# Reading a minibinder's interface with a Hymenobacter sorting domain protein

The target is a secretion system C-terminal sorting domain-containing protein from Hymenobacter sp. DG25B, or possibly one domain of it. Its binding site combines an exposed strand, a helical face with both nonpolar and polar side chains, and neighbouring strands and loops.

Target sequence: MVSSYDSYNNHLGTTFADWKNNIWATTAGTSYQLSYTDNAEIKSRIYKLFNVAANQFVNKTKTYYKDFAAVILAAKNTQQLNKLLQLAPNPASDQIIFKLAGLPMHELLTVEVFNSLGQSIQSFRLSPQKANQGHILDVSNLKAGVYSLRLLTSEGPITQRFVRE

The starting minibinder, 85 residues long: MIVVAVRPDPDDPDNLLLLVRGPAEELTPETILAALRQVLARELGDPDIEFTFDGPINVDLDDGRGRAYFRFNKKRYTLRPRRPN

The two are predicted to dock like this:
């Protein structure tokens, strides 16, 4: 049995091995990969378990410990940004017009359409000027269902859902 | 992409059970809590929803994909991690 620790004295894992064929062969163990804040506090940890068949440690869990109040506030700001993206008609038949206004943008936007399983089914680049004026999206080849339209902007992702009849 | 599934807690009508899943590299506190906030705002009809969460966030990893499980109390507006069923 071997235990290890990092320079912050946090446990990095324990390994077990058997002596076989003139070599120590690992048979079990745990391993951690740690990430720290600027104040040397644990920010996140990856827990790994030794997989004998693969002869390696495999990731089992990643844990995040800190700073959730600020993250929740940032998530609220993202939701407010989503309101800048307008879609019509919704539900849609053959086409949907989307318009993104109220952001000063200079770079091409990446536009993606996702199905209800979270798979990207369309992707293209669009100028901010066209997004501001309104852009026609052809949805005539989509199955009836719920979709998400996401625009990647310099302010972050902006997302709205629509229904294709 | 990150997907959130939500259902009532069969053991407690005051709770919602939530499952966040997606590619492991996309699952961070920022993306997880944003996805949860969006779903909770919709489910409760409260676009300005404020809730508390003290952590930790546990992401179960399998072959490049992750799953994180949560419980939300609709009366206290508290989000907590939970274990899978």
């Amino acid at each position: 049995m071997v235990s290890s620790y990092d320079s912050y004295n946090n446990h990095l894992g324990t390994t077990f091995a058997d002596w076989k064929n003139n070599i120590w062969a690992t048979t079990a163990g745990t391993s951690y990969q740690l990430s720290y804040t600027d104040n040397a506090e644990i920010k996140s940890r990856i827990y790994k378990l030794f997989n004998v068949a693969a002869n390696q440690f495999v990731n089992k869990t990643k844990t995040y410990y800190k700073d959730f109040a600020a993250v929740i506030l940032a998530a609220k700001n993202t939701q407010q940004l989503n309101k800048l993206l307008q879609l019509a008609p919704n539900p849609a038949s053959d086409q949907i017009i989307f318009k993104l206004a109220g952001l000063p943008m200079h770079e091409l936007l990446t536009v993606e359409v996702f199905n209800s399983l979270g798979q990207s089914i369309q992707s293209f680049r669009l100028s901010p000027q066209k997004a501001n004026q309104g852009h026609i999206l052809d949805v005539s080849n989509l199955k009836a269902g719920v979709y998400s339209l996401r625009l990647l902007t310099s302010e972050g992702p902006i997302t709205q859902r629509f229904v294709r009849e | 992409m990150i997907v959130v599934a939500v259902r009532p807690d069969p053991d407690d009508p005051d709770n919602l059970l939530l499952l966040v899943r997606g590619p492991a590299e996309e699952l961070t506190p920022e993306t997880i809590l944003a996805a949860l906030r969006q779903v909770l705002a919709r489910e409760l009809g409260d676009p300005d929803i404020e809730f508390t969460f003290d952590g930790p966030i546990n992401v179960d990893l399998d072959d490049g994909r992750g799953r994180a499980y949560f419980r939300f109390n609709k009366k206290r507006y508290t989000l907590r991690p939970r274990r899978p069923n």

All structures and outcomes here are computed from modelled interfaces, with nothing measured. Each variant is made from the best design so far and compared with it, and its edits carry forward only if it comes out ahead.

## L33I and L61P

Leu33, in the binder's first helix, rests against target Phe68 and Val71. Leu61, in its third strand, lies along target Asn59 to Thr61 and shares a backbone hydrogen bond with Lys60. Would a variant with isoleucine at 33 and proline at 61 bind better or worse?

Prediction: Far worse, with no reliable placement on the target. Proline lacks a backbone NH and probably disrupts the strand pairing, although this variant cannot separate the edits.

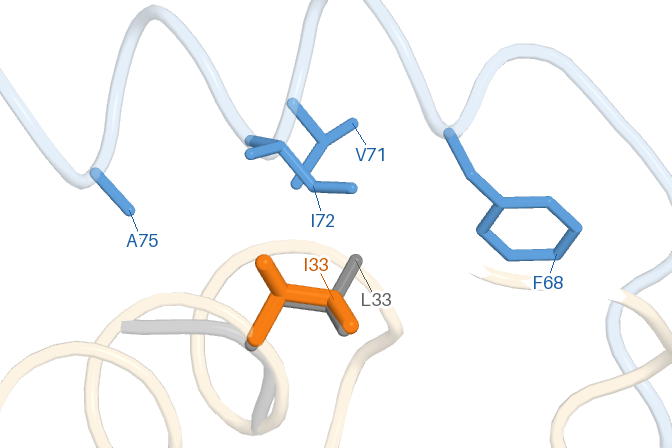
L33I overlaid on the earlier pose, with the old side chain gray, the new one orange, and target Phe68, Val71, Ile72 and Ala75 blue. Only one of the repeated predictions is pictured each time, with dashes for its possible hydrogen bonds; only those that persist from model to model count as bonds in the text.

## D54W

Asp54, in a binder loop, only grazes target Tyr65 and Phe68. Is tryptophan here favourable or unfavourable for binding?

Prediction: Unfavourable. Tryptophan merely brushes target Phe68, the binder shifts, and its helix loses packing against target Val71 and Ala75. The large ring may disturb the fit without finding a pocket of its own.

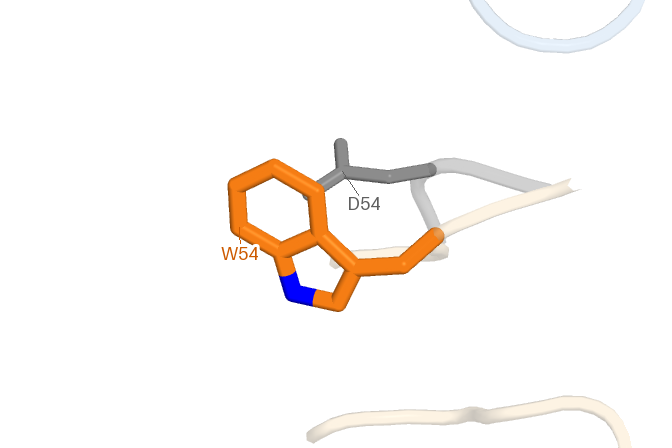
D54W with the old binder overlaid on the new pose and no target residue near enough to draw.

## Q38E and D62T

Binder Gln38 sits in the helix, just reaching target Asn82, while binder Asp62 has no consistent partner. Are glutamate at 38 and threonine at 62 a gain or a loss?

Prediction: Seemingly a gain, and both edits carry forward. Glu38 only skims target Gln79 and Thr62 makes no lasting contact, but hydrogen bonds appear elsewhere, from binder Ala34 to target Gln79 and from binder Pro47 and Asp48 to target Gln80. The edited residues' own contacts do not explain the result.

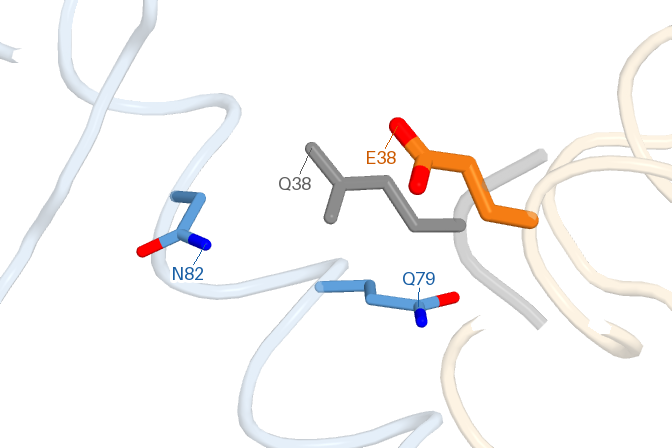
Q38E beside target Gln79 and Asn82.

## E50V and F51E

In a binder loop, Glu50 forms a salt bridge with target Lys76, and Phe51 leans on target Ile72. Imagine valine at 50 and glutamate at 51: how would affinity compare?

Prediction: Much lower affinity. Neither new residue keeps hold of the target, the pose moves, and helix contacts fall away. Losing a charge pair and an aromatic contact together is the likely cause, with the share of each unknown.

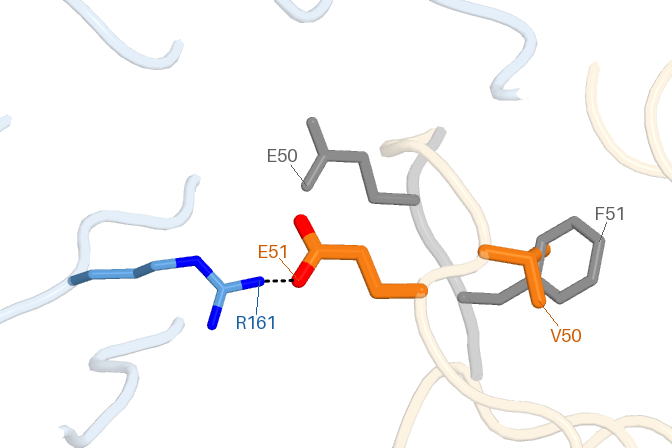
E50V and F51E with target Arg161, the old binder overlaid on the new pose.

## L33T and A34H

Binder Leu33 now nestles against target Phe68, Val71 and Ile72, and binder Ala34 has a backbone hydrogen bond to target Gln79. Suppose we order threonine at 33 and histidine at 34: should we expect better or worse binding?

Prediction: Far worse, and no convincing complex forms. Threonine may be too short and polar for this nonpolar patch, or histidine too bulky where the helices meet.

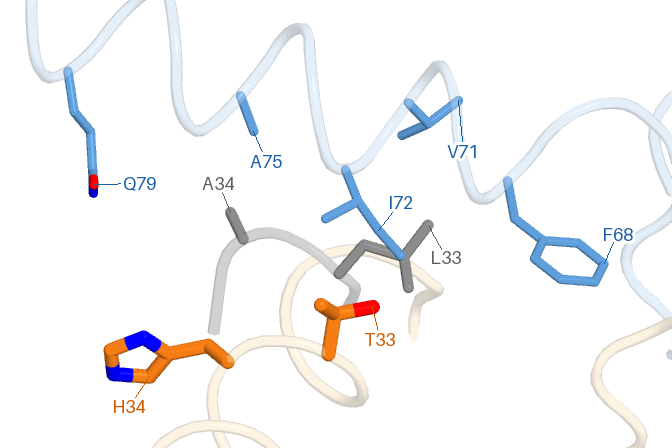
L33T and A34H facing target Phe68, Val71, Ile72, Ala75 and Gln79.

## A41T

Ala41, further along the binder's helix, makes no regular contact with the target. Is threonine favourable or unfavourable here?

Prediction: Favourable, so A41T joins the best design so far. Thr41 hydrogen bonds to target Gln79, suggesting that its hydroxyl supplies what alanine cannot. The wider interface also adjusts: binder Met1 engages target Phe114 and Gly118, while binder Glu30, Leu33 and Ala34 give up some contact.

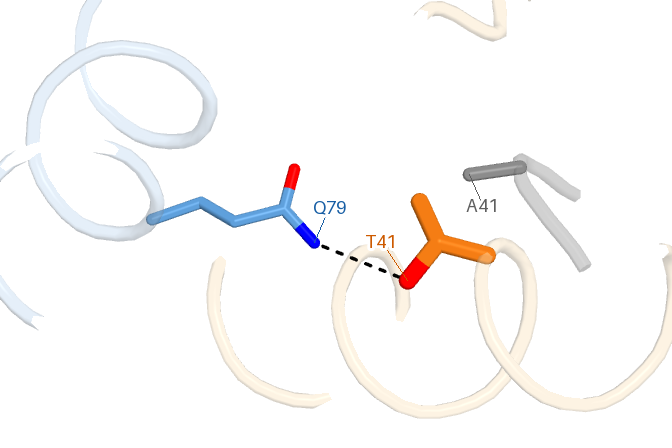
A41T next to target Gln79.

## V59N

Val59, in the binder's third strand, pairs backbone to backbone with target Lys62. Would you call asparagine here a gain or a loss?

Prediction: Seemingly a large loss, leaving the binder without a dependable pose. Asparagine has the same backbone groups but suits strands less well than branched, nonpolar valine. The side chain probably helps hold the backbone in shape for pairing.

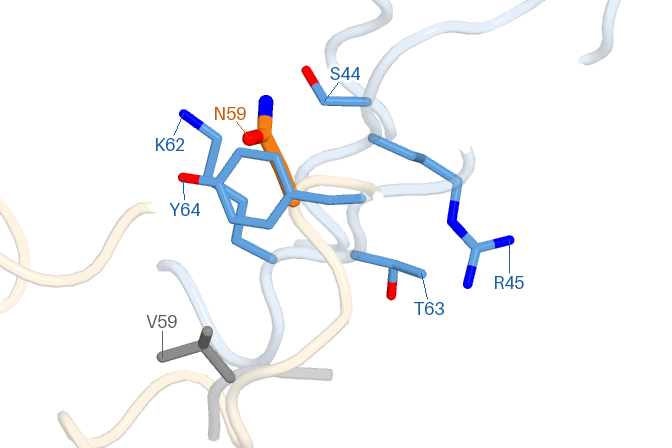
V59N overlaid on the earlier pose, near target Ser44, Arg45, Lys62, Thr63 and Tyr64.

## E38Y and V59G

Binder Glu38 now lies against target Gln79 and hydrogen bonds to Asn82, while binder Val59 pairs with target Lys62. Picture tyrosine at 38 and glycine at 59: where does affinity go?

Prediction: Much lower, with no well-defined complex. Flexible glycine could loosen the strand, which fits the asparagine result. The effect of tyrosine cannot be read separately.

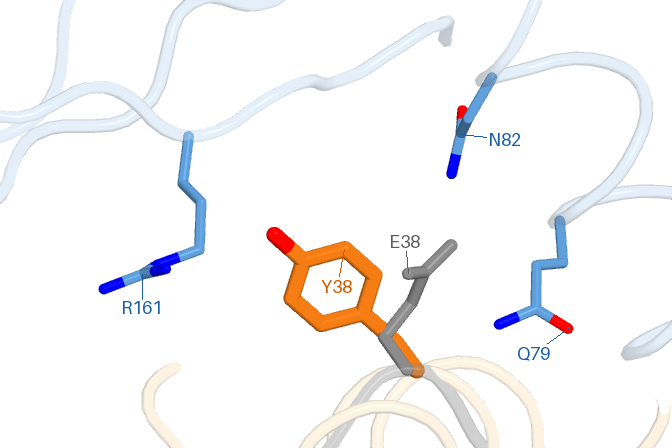
E38Y overlaid on the earlier pose, with target Gln79, Asn82 and Arg161.

## T28V and R42L

Thr28, in a binder loop, brushes target Tyr64, and Arg42 in the binder's helix presses against target Arg161, positive beside positive. With valine at 28 and leucine at 42, is binding better or worse?

Prediction: Neither; it is about the same, and the edits are not kept. Each new side chain makes only glancing contact with the same target neighbour. Relief from repulsion may be offset by lost packing.

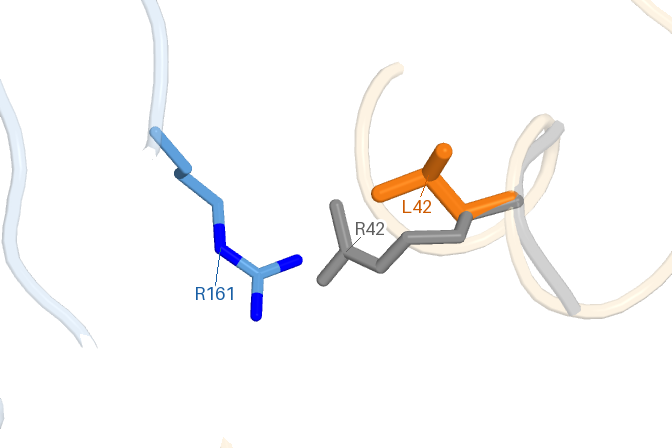
R42L beside target Arg161.

## V3L and F53V

Val3, in the binder's first strand, touches target Leu117, and Phe53 in a binder loop meets target Phe68. Are leucine at 3 and valine at 53 favourable or unfavourable?

Prediction: Strongly unfavourable. Yet Leu3 reaches target Ser116, Leu117 and Gly118, and Val53 still meets target Phe68, so the contacts offer little explanation. Lost aromatic surface or strain within the binder could be responsible.

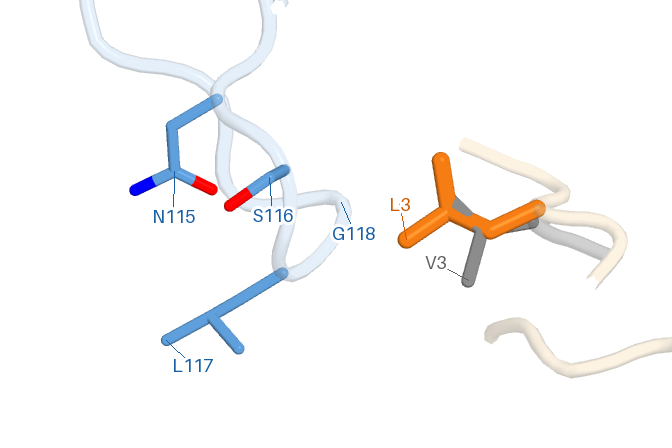
V3L along target Asn115, Ser116, Leu117 and Gly118.

## R37Q

Arg37 stretches from the binder's helix across target Ala75, Lys76 and Gln79, hydrogen bonding to Gln79 while sitting near the lysine's like charge. Is glutamine a gain or a loss, in your view?

Prediction: Seemingly a loss. Gln37 covers the same residues, but its hydrogen bond goes to the backbone of target Lys76, and binder Glu38 loses its bond to target Asn82. Arginine's reach to Gln79 may be worth more than the repulsion costs.

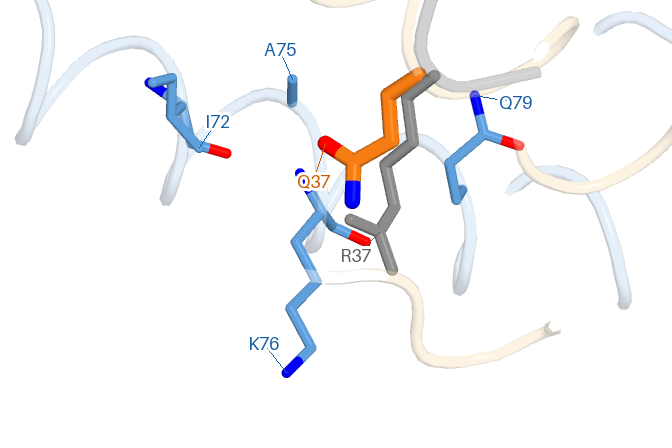
R37Q among target Ile72, Ala75, Lys76 and Gln79.

## L27A and L61K

Leu27, in a binder loop, makes a backbone hydrogen bond to target Tyr64, and binder Leu61 covers target Asn59 to Thr61. Imagine alanine at 27 and lysine at 61: how does affinity compare?

Prediction: Far lower, and the binder finds no settled position. Lysine brings positive charge to a target strand already carrying Lys60 and Lys62, a plausible penalty, though trimming residue 27 may also matter.

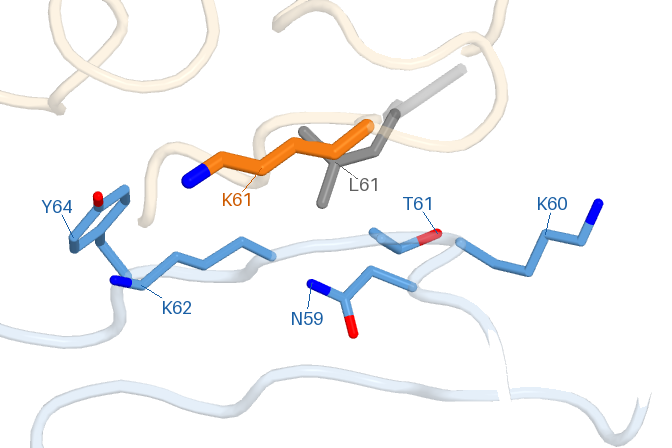
L61K overlaid on the earlier pose, beside target Asn59, Lys60, Thr61, Lys62 and Tyr64.

## L61P

Binder Leu61 still pairs its backbone with target Lys60. If proline here is the only edit, does the variant bind better or worse?

Prediction: Far worse, with no credible docked arrangement. Proline is sufficient by itself, presumably because it breaks the strand pairing. It could therefore account for the earlier result with L33I, leaving isoleucine's effect unknown.

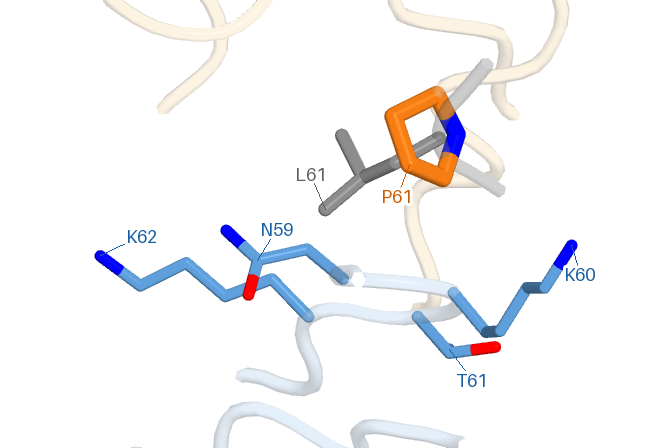
L61P overlaid on the earlier pose, along target Asn59, Lys60, Thr61 and Lys62.

## V3Y and V59K

Binder Val3 contacts target Leu117, and binder Val59 bonds to the backbone of target Lys62. Would tyrosine at 3 and lysine at 59 be favourable or unfavourable?

Prediction: Strongly unfavourable, and the binder's placement becomes uncertain. As with asparagine and glycine, removing valine from 59 may weaken the strand, here with added charge near target Lys62. Bulky tyrosine could contribute too.

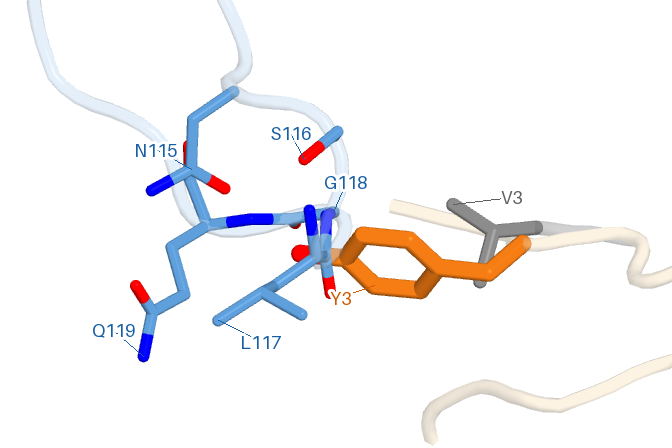
V3Y overlaid on the earlier pose, near target Asn115 through Gln119.

## A34G and N58A

Binder Ala34 now fits against target Ala75 and Thr78, and Asn58 in the binder's third strand hydrogen bonds to target Thr63. Are glycine at 34 and alanine at 58 a gain or a loss?

Prediction: Seemingly a loss. Gly34 hardly reaches target Ala75, and Ala58 skims target Thr61 to Thr63 without the hydrogen bond. Either missing interaction could matter, as could glycine's tendency to loosen helices.

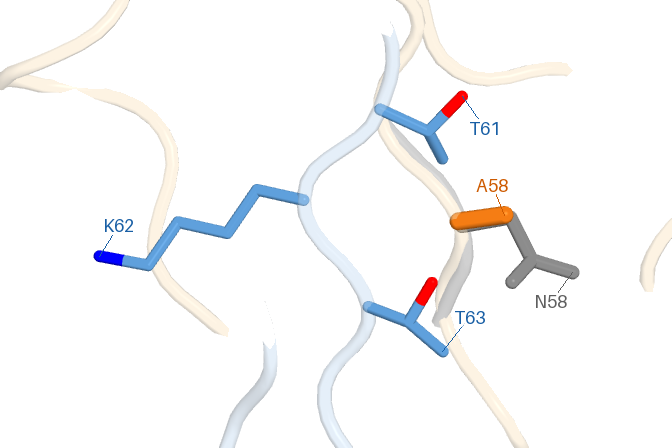
N58A opposite target Thr61, Lys62 and Thr63.

## L27V and R42E

Binder Leu27 has its backbone bond to target Tyr64, and binder Arg42 remains against target Arg161. Consider valine at 27 and glutamate at 42: how would affinity compare?

Prediction: Higher affinity, and both edits are kept. Glu42 forms a salt bridge with target Arg161. Val27 only grazes target Tyr64, which binder Val59 now packs against, and binder Phe51 leaves target Ile72. Since the variant with leucine at 42 is predicted to be neutral, creating attraction may matter more than removing repulsion, although neither variant isolates that position.

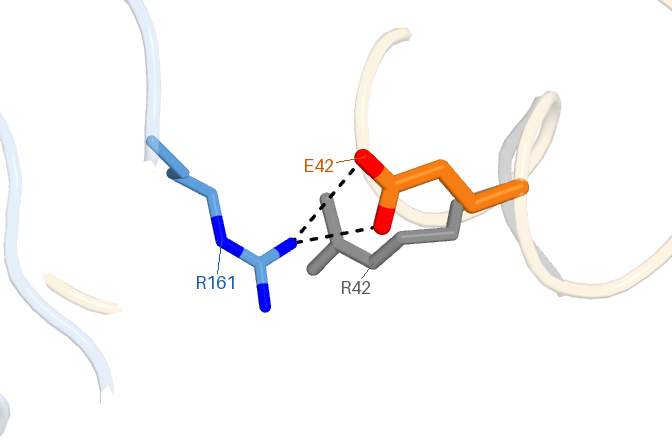
R42E beside target Arg161.

## E50K

Binder Glu50 keeps its salt bridge with target Lys76. If we order lysine in its place, will binding be better or worse?

Prediction: Far worse, with no trustworthy pose. The reversal probably turns attraction to Lys76 into repulsion. The earlier variant with valine here also loses the bridge, which supports its importance.

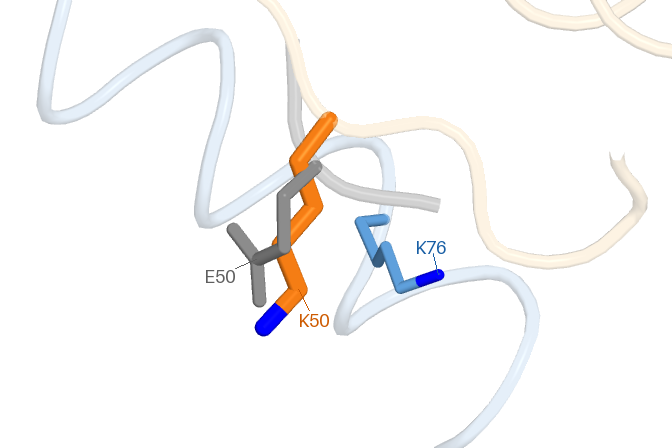
E50K beside target Lys76.

## The resulting design

The best design overall carries L27V, Q38E, A41T, R42E and D62T. It is predicted to bind far better than the starting design, with a confidently modelled interface.

Final sequence: MIVVAVRPDPDDPDNLLLLVRGPAEEVTPETILAALREVLTEELGDPDIEFTFDGPINVDLTDGRGRAYFRFNKKRYTLRPRRPN

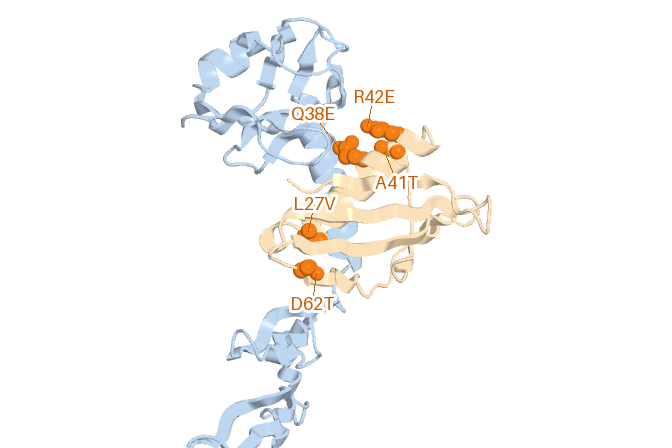
The whole final complex, with the target pale blue, the binder pale orange, and side chains that differ from the start as orange spheres.

## What does this target want from a binder?

The predictions favour a binder strand whose Ile57, Val59 and Leu61 pair with the backbones of target Tyr64, Lys62 and Lys60. Nonpolar, strand-forming side chains suit these positions, with polar Asn58 between them bonding to target Thr63.

Against the target's helical face, they favour nonpolar binder residues such as Leu33, small Ala34 and aromatic Phe53, though that evidence comes from paired edits. Near target Gln79, they prefer hydrogen bonding through binder Arg37 and Thr41. They also favour acidic side chains facing the target's positive charges: binder Glu50 opposite Lys76 and, less certainly, binder Glu42 opposite Arg161.

The clearest binder edits to avoid, by these predictions, are proline at 61, asparagine at 59, lysine at 50, glutamine at 37 and tryptophan at 54. More broadly, they favour preserving the paired strand and its nonpolar neighbours while matching the polar and charged groups around them.